The target is a Nudix hydrolase domain-containing protein from Bacillales.

Target sequence: MSDYIKEMRRLIGTQPLMVAGATVLCINERKELLLQYRSDADIWGLPGGVMEYGESLEETAGRELHEETGLLAGELQFIRILSGPEECHTYPNGDQIYGITAVYLARTTTGTLKITRESRELRYFPLDDLPSPLVPKARRIVNELSPEWM

Starting nanobody sequence: QVQLVETGGGLVQPGGSLRLSCAASGFRISKSGMGWARQVPGKGLEWVSYIDTDGDTYYQSSVKGRFTISRDNAKSTVYLQMNSLKPEDTAVYYCARVLPKGFGGFFGPEVLYWGQGTQVTVSS

Backbone model:
Amino acid sequence: MSDYIKEMRRLIGTQPLMVAGATVLCINERKELLLQYRSDADIWGLPGGVMEYGESLEETAGRELHEETGLLAGELQFIRILSGPEECHTYPNGDQIYGITAVYLARTTTGTLKITRESRELRYFPLDDLPSPLVPKARRIVNELSPEWM
Amino acid sequence: QVQLVETGGGLVQPGGSLRLSCAASGFRISKSGMGWARQVPGKGLEWVSYIDTDGDTYYQSSVKGRFTISRDNAKSTVYLQMNSLKPEDTAVYYCARVLPKGFGGFFGPEVLYWGQGTQVTVSS
């Protein structure tokens, strides 16, 4: 739910808005990464989304993982925060945003992968053979962090 | 495969008009944000106009009131009607398929595909 962002845009227009979100690296025992094929964009990406009012970032990560893939994370390992000037953006509609993203690793999950309204396909890919097309930021994050995982 | 092909550029006098077309294939433009960006000589790439999945339209302040973005879903084509053209509108214009919000908790616009561009030259 992004009612907060919609309400803030109504109040402040295109002025800079600081928001937070979480993304999840689900990596199985075979060192494969869970990706979802987004029906709305025809591209592979990581599970994750915008923090809702009142959530911790861990709760955001877990909720988005479950909503998008059907999986429940066992333990979420905090990896890093993405922040700084490179996370400041102007959208094509003129809206300015400073996005702060927490990156989590999930090594264990329960549940069964389920196709959702947001995902046409869910698959595990070897970390050294990621698909195309893939959201560029997701590819960068995986490439920058993979030497330190498993 | 996804392809975006721009047409309709050319040489025009100040005050004139042009209509750019962007023929899209390999995806449904009705389900995608689409934009026009331009590369002005000596400057970086800048957004000109954008139409979202709900059909809402947005314009850079320097072109608002002069340019109109539209799309024809049946023809898989996005248009940019450019009126009252000025020399400073001289640029290569690119059509783009845009992911306007981050997925997976990321927050940047991501251009998924660019067209090849079409030159617009406004000169007397």

All structures and binding changes here are computational predictions, not experimental observations.

## Variant 1

Should we expect Phe103 to Lys and Phe107 to Met, in the binder's CDR3 loop, to change binding? Yes, the prediction is for the worse. Phe103 originally rests against target Arg38 and Ala41, and Phe107 covers a nonpolar patch around target Val19 and Val50. The variant has no reliable pose to show which substitution is responsible, and the starting design stays.

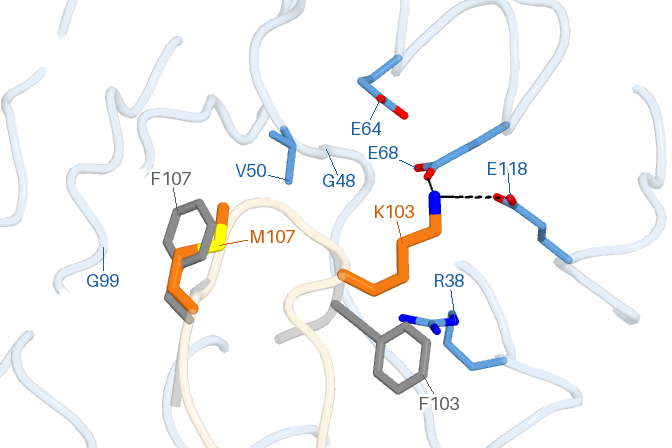
Phe103 to Lys and Phe107 to Met, with old side chains gray, new ones orange, and target residues including Arg38 and Val50 blue. Dashes in these pictures mark polar contacts in a single prediction; only those that persist from model to model count as bonds in the text.

## Variant 2

Do the binder substitutions Tyr58 to Thr and Gly108 to Pro weaken or strengthen binding? They are predicted to weaken it. Tyr58, in CDR2, lies against target Asn93, while Gly108 grazes target His89 and Tyr91. The new contacts are uncertain, but threonine may fall short of Asn93, or proline may restrict the loop.

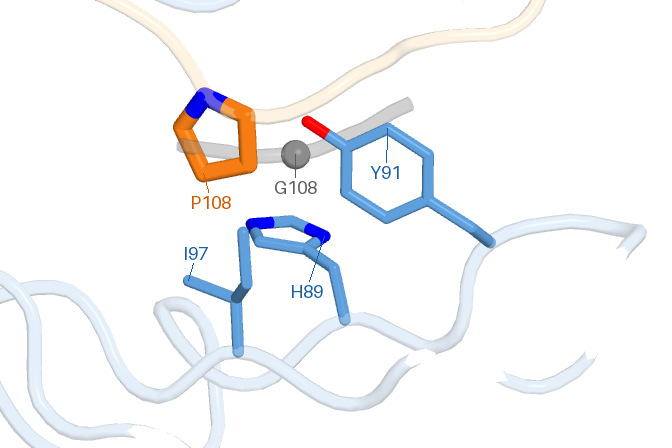
Gly108 to Pro beside target His89, Tyr91 and Ile97.

## Variant 3

Are Gly104 to Ile and Pro109 to Phe in the binder likely to hurt the interaction? Yes, they are expected to. Gly104's backbone hydrogen-bonds to target Thr23, and Pro109 nestles against target His89, Tyr91 and Pro92. Larger side chains may crowd either site, though the variant cannot be placed with confidence.

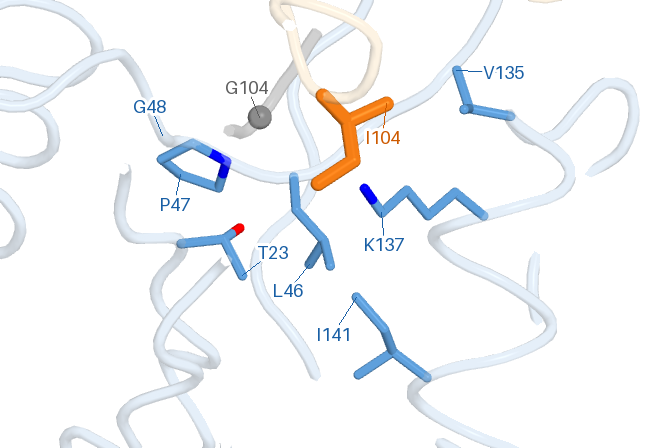
Gly104 to Ile among target Thr23, Leu46 and Val135.

## Variant 4

Would Gly104 to Ser and Pro109 to Ile leave binding intact? No, predicted binding becomes far worse, with no dependable pose. These binder positions again face target Thr23 and the stretch around target Tyr91. Since serine is small, glycine's flexibility or proline's rigid bend may matter beyond size alone.

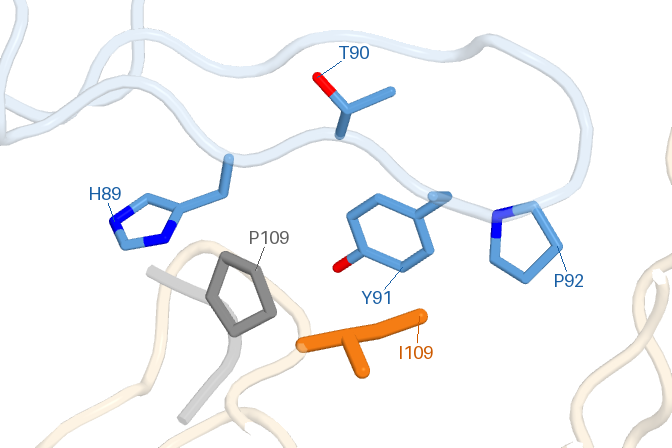
Pro109 to Ile beside target His89, Tyr91 and Pro92.

## Variant 5

Do Lys101 to Pro and Gly108 to Thr in the binder weaken or strengthen binding? They strengthen predicted binding greatly, and both are carried forward. Lys101 and Gly108 only brush the surface around target Tyr91. Now Pro101 meets target Ile5, while Thr108 leans on target His89 and hydrogen-bonds to target Lys137.

Binder Arg28 and Glu110 also gain salt bridges to target Asp42 and Arg140, respectively, although Arg28 approaches the similarly charged target Arg120. Replacing glancing contacts with firm ones plausibly explains the gain, but neither substitution can be credited alone.

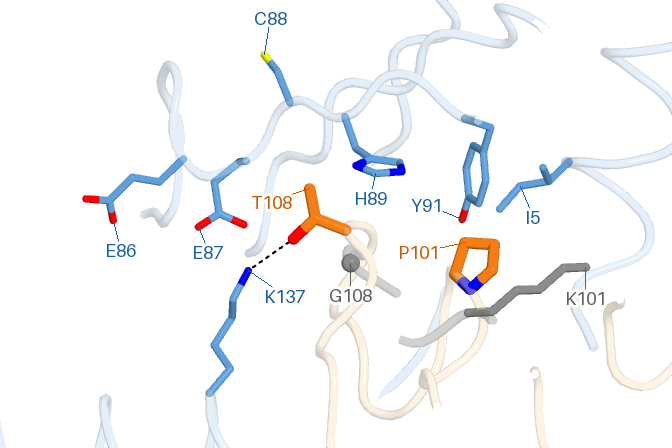
Lys101 to Pro and Gly108 to Thr with target Ile5, His89 and Lys137.

## Variant 6

Is the interaction likely to suffer from Phe103 to Lys and Gly105 to Pro in the binder? Yes, it is modelled as weaker than in variant 5, the best design so far. Lys103 trades the ring's contacts with target Arg38, Ala41, Ile43 and Val135 for a salt bridge to target Asp40. Pro105 retains a backbone hydrogen bond to target Thr101 and presses on target Thr23 and Gly48.

However, binder Gly104 loses its bond to Thr23, and binder Arg28 and Pro101 lose their links to target Asp42 and Ile5. The loop may be seated less well.

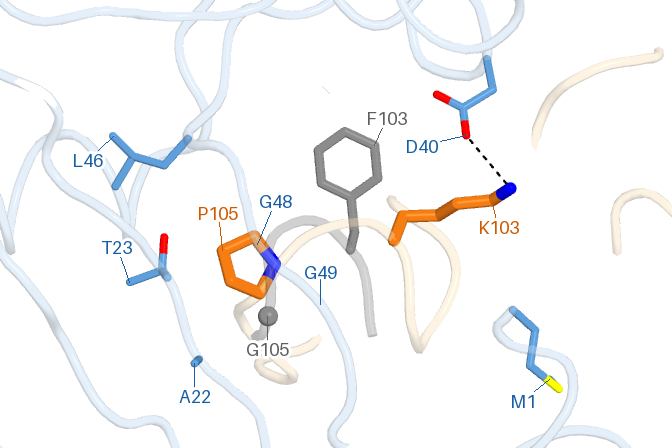
Phe103 to Lys and Gly105 to Pro with target Thr23, Asp40 and Gly48.

## Variant 7

Should the binder substitutions Pro101 to Leu and Phe107 to Met preserve binding or change it? They change it for the better in the prediction, making this the best design so far. Leu101 contacts target Ile97 in place of Ile5. Met107 keeps the target patch of Val19, Ala20, Gly21, Val50 and Gly99, exchanges Ile97 for Ile100, and adds a backbone hydrogen bond to target Thr101. Flexible methionine may settle more easily against these strands while leucine covers the vacated spot.

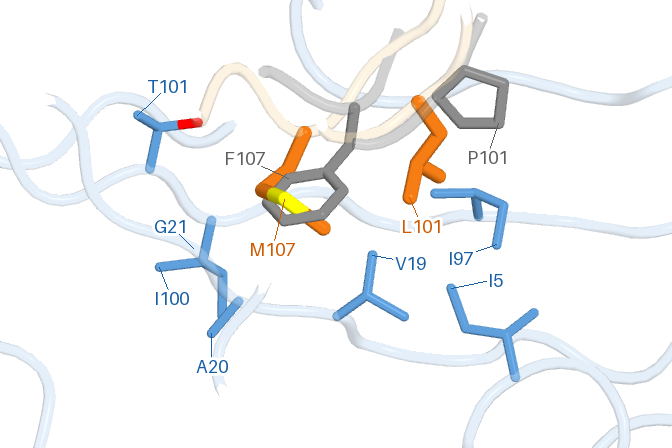
Pro101 to Leu and Phe107 to Met with target Ile5, Val19, Ile97 and Thr101.

## Variant 8

Is binding weaker or stronger with Leu99 to Trp and Pro109 to Thr in the binder? It is predicted to be far weaker. Leu99 touches target Val135, and Pro109 lies against the rings of target His89 and Tyr91. No trustworthy pose emerges, but tryptophan may be too bulky, or threonine may loosen the loop's bend.

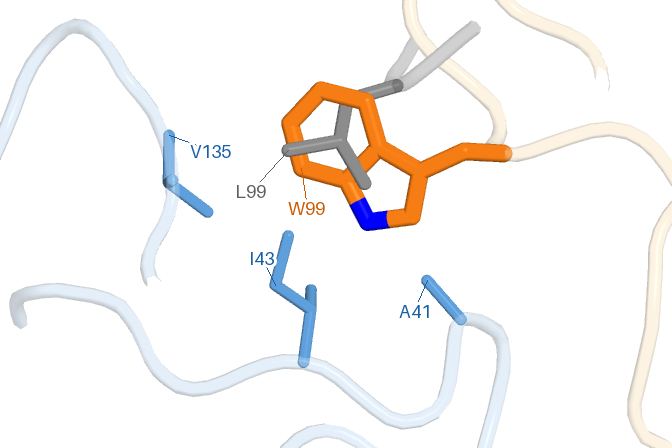
Leu99 to Trp near target Ala41, Ile43 and Val135.

## Variant 9

Would Gly105 to Pro and Pro109 to Gly in the binder harm the interaction? Yes, the computed harm is large. Position 105 loses its backbone hydrogen bond to target Thr101, and Gly109 only skims target Tyr91, where proline sat firmly. The binder shifts, and its Leu99 and Leu101 leave target Val135 and Ile97. Swapping a flexible residue and a rigid one probably reshapes the loop.

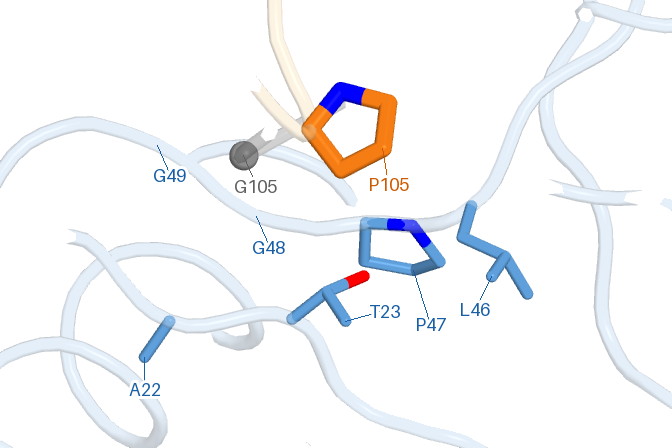
Gly105 to Pro beside target Thr23, Leu46 and Gly48.

## Variant 10

Can we expect binding to stay intact with the binder substitutions Phe27 to Leu and Gly102 to Arg? No, it is predicted to deteriorate sharply. Phe27, in CDR1, lightly touches target Asp42, as Gly102 does target Gly48, Gly49 and Val50. Such faint contacts do not explain the loss, and the new pose is uncertain. Arginine may simply lack room.

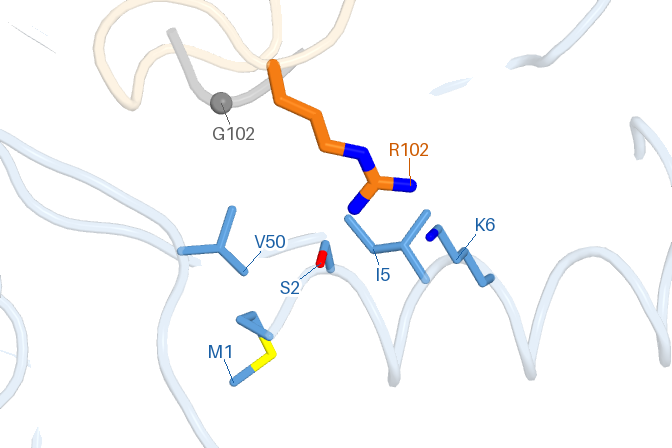
Gly102 to Arg near target Ile5, Lys6 and Val50.

## Variant 11

Do Tyr58 to His and Thr108 to Tyr loosen or tighten the binder's hold? They loosen it greatly in the model, leaving no convincing pose. Tyr58 rests on target Pro92 and Asn93, while Thr108 fits against target Glu87 and Cys88 and hydrogen-bonds to target Lys137. Tyrosine keeps a hydroxyl at 108, but perhaps holds it too far out for that bond.

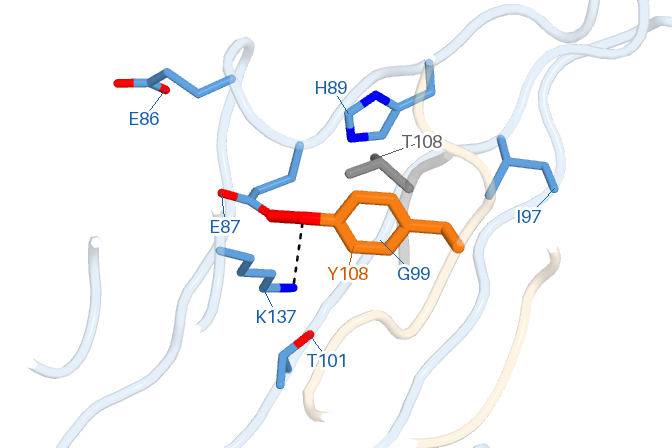
Thr108 to Tyr among target Glu87, His89 and Lys137.

## Variant 12

Are Gly105 to Pro and Phe106 to Asp in the binder likely to damage the interaction? Yes, the expected damage is severe. Gly105's backbone bonds to target Thr101, and Phe106 fills a largely hydrophobic pocket that includes target Leu46, Leu82, Ala138 and Ile141. The new arrangement is unresolved, but burying a charge there would probably be costly, and proline may add strain.

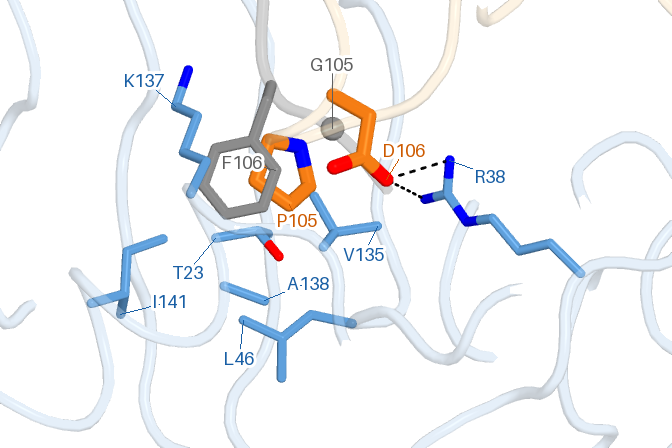
Gly105 to Pro and Phe106 to Asp with target Thr23, Leu46 and Ile141.

## Variant 13

Should Leu99 to Val and Phe106 to Met in the binder maintain binding or alter it? They alter predicted binding for the worse. The shorter Val99 no longer reaches target Val135. Met106 still touches target Thr23, Lys137 and Ile141, but misses Leu46, Leu82, Thr101 and Ala138. Both substitutions remain hydrophobic, which suggests that reach and shape also count.

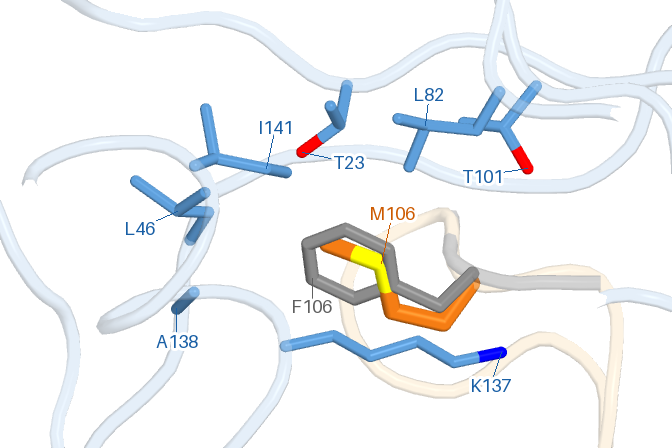
Phe106 to Met among target Leu46, Leu82, Lys137 and Ile141.

## Variant 14

Does binding fall or rise with Asp56 to Glu and Leu112 to Lys in the binder? Computed binding falls steeply. Neither residue at 56 makes a lasting contact here. Leu112 lies against target Ile43 and Pro136, whereas Lys112 finds no stable partner. The binder moves, and its Arg28 and Arg97 lose hydrogen bonds to the target backbone at Ser39 and Ala41. Lysine probably suits the nonpolar patch poorly.

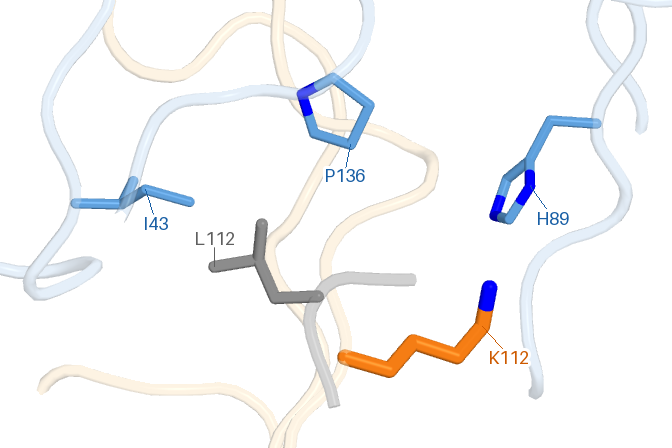
Leu112 to Lys near target Ile43, His89 and Pro136.

## Variant 15

Are the binder substitutions Leu101 to Pro and Phe103 to Lys likely to hurt the interaction? No, they are predicted to help, and this replaces variant 7 as the best design so far. Pro101 returns from target Ile97 to Ile5. Lys103 exchanges the ring's packing for a salt bridge to target Asp40, despite the nearby positive charge of target Arg38.

Binder Asp52 and Asp56 gain salt bridges to target Lys6. The binder's backbone hydrogen bonds also switch partners, Gly104 from target Thr23 to Leu46 and Gly105 from target Thr101 to Thr23. Variants 1 and 6 fare worse with the same lysine, so its value may depend on the surrounding loop.

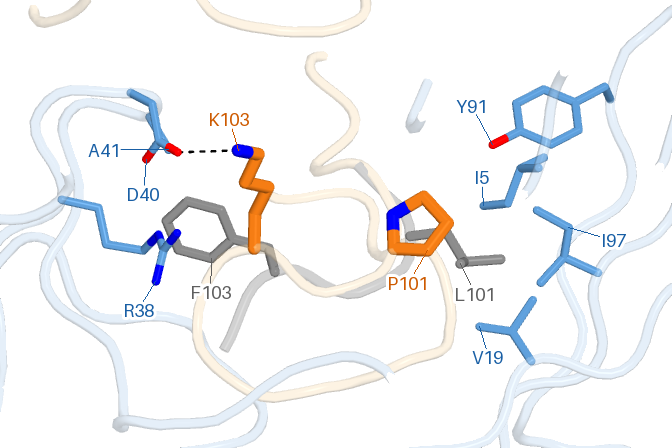
Leu101 to Pro and Phe103 to Lys with target Ile5, Arg38, Asp40 and Ile97.

## Variant 16

Will Asp52 to Asn and Gly105 to Ala in the binder leave binding as it is? No, it is expected to worsen. Neutral Asn52 loses the salt bridge to target Lys6, and binder Asp56's bridge goes too. Where Gly105 hydrogen-bonded to target Thr23, Ala105 presses against target Thr23, Leu46 and Gly48, and binder Gly104 loses its bond to Leu46. The added packing apparently cannot repay these losses.

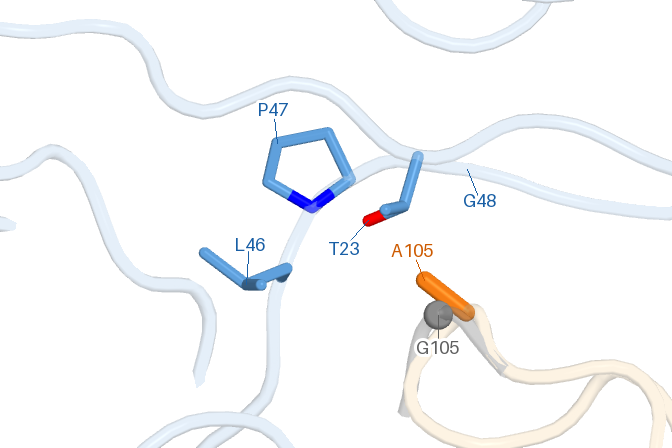
Gly105 to Ala beside target Thr23, Leu46 and Gly48.

## Variant 17

Do Leu99 to Ser and Thr108 to Val in the binder weaken or strengthen binding? They weaken modelled binding greatly. Ser99 gives up target Val135. Valine resembles threonine but lacks its hydroxyl, and the hydrogen bonds to target Glu87 and Gly99 give way to packing against target His89 and Ile97. The pose shifts, detaching binder Arg28 from target Ser39 and Asp42. Either substitution could be the cause.

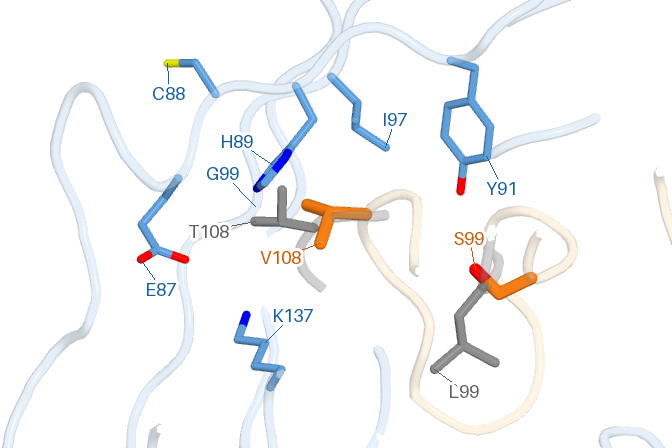
Leu99 to Ser and Thr108 to Val with target Glu87, His89, Tyr91 and Ile97.

## The final design

Variant 15 is the best overall, with a confidently modelled interface and far better predicted binding than the start. It carries Lys101 to Pro, Phe103 to Lys, Phe107 to Met and Gly108 to Thr.

Final sequence: QVQLVETGGGLVQPGGSLRLSCAASGFRISKSGMGWARQVPGKGLEWVSYIDTDGDTYYQSSVKGRFTISRDNAKSTVYLQMNSLKPEDTAVYYCARVLPPGKGGFMTPEVLYWGQGTQVTVSS

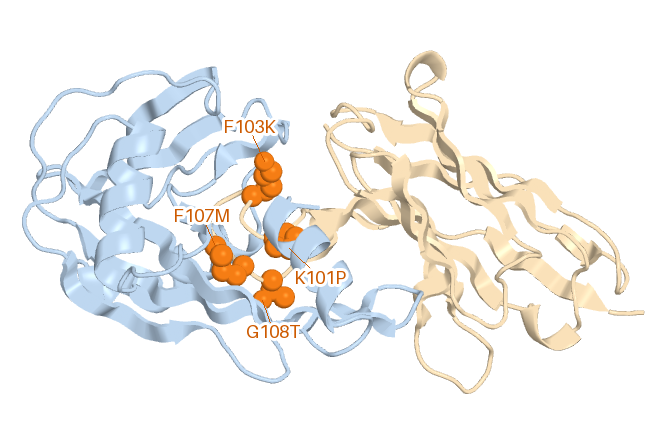
The final complex, with the target pale blue, the binder pale orange, and side chains that differ from the start as orange spheres.

What does this target want from a binder? Substitutions come in pairs, so each preference is an inference, but the predictions favor a CDR3 anchored by an aromatic ring at 106 and a flexible hydrophobic chain at 107, with leucines at 99 and 112. They favor glycines at 102, 104 and 105, prolines at 101 and 109, and a small hydroxyl-bearing residue at 108.

Around this core, they favor binder Tyr58 against target Pro92 and Asn93, along with matched charges: binder Arg28 with target Asp42, the CDR2 aspartates with target Lys6 and, in a suitable loop, binder Lys103 with target Asp40. They argue against enlarging those glycines, replacing Pro109, resizing Leu99, or putting charge at 106 or 112.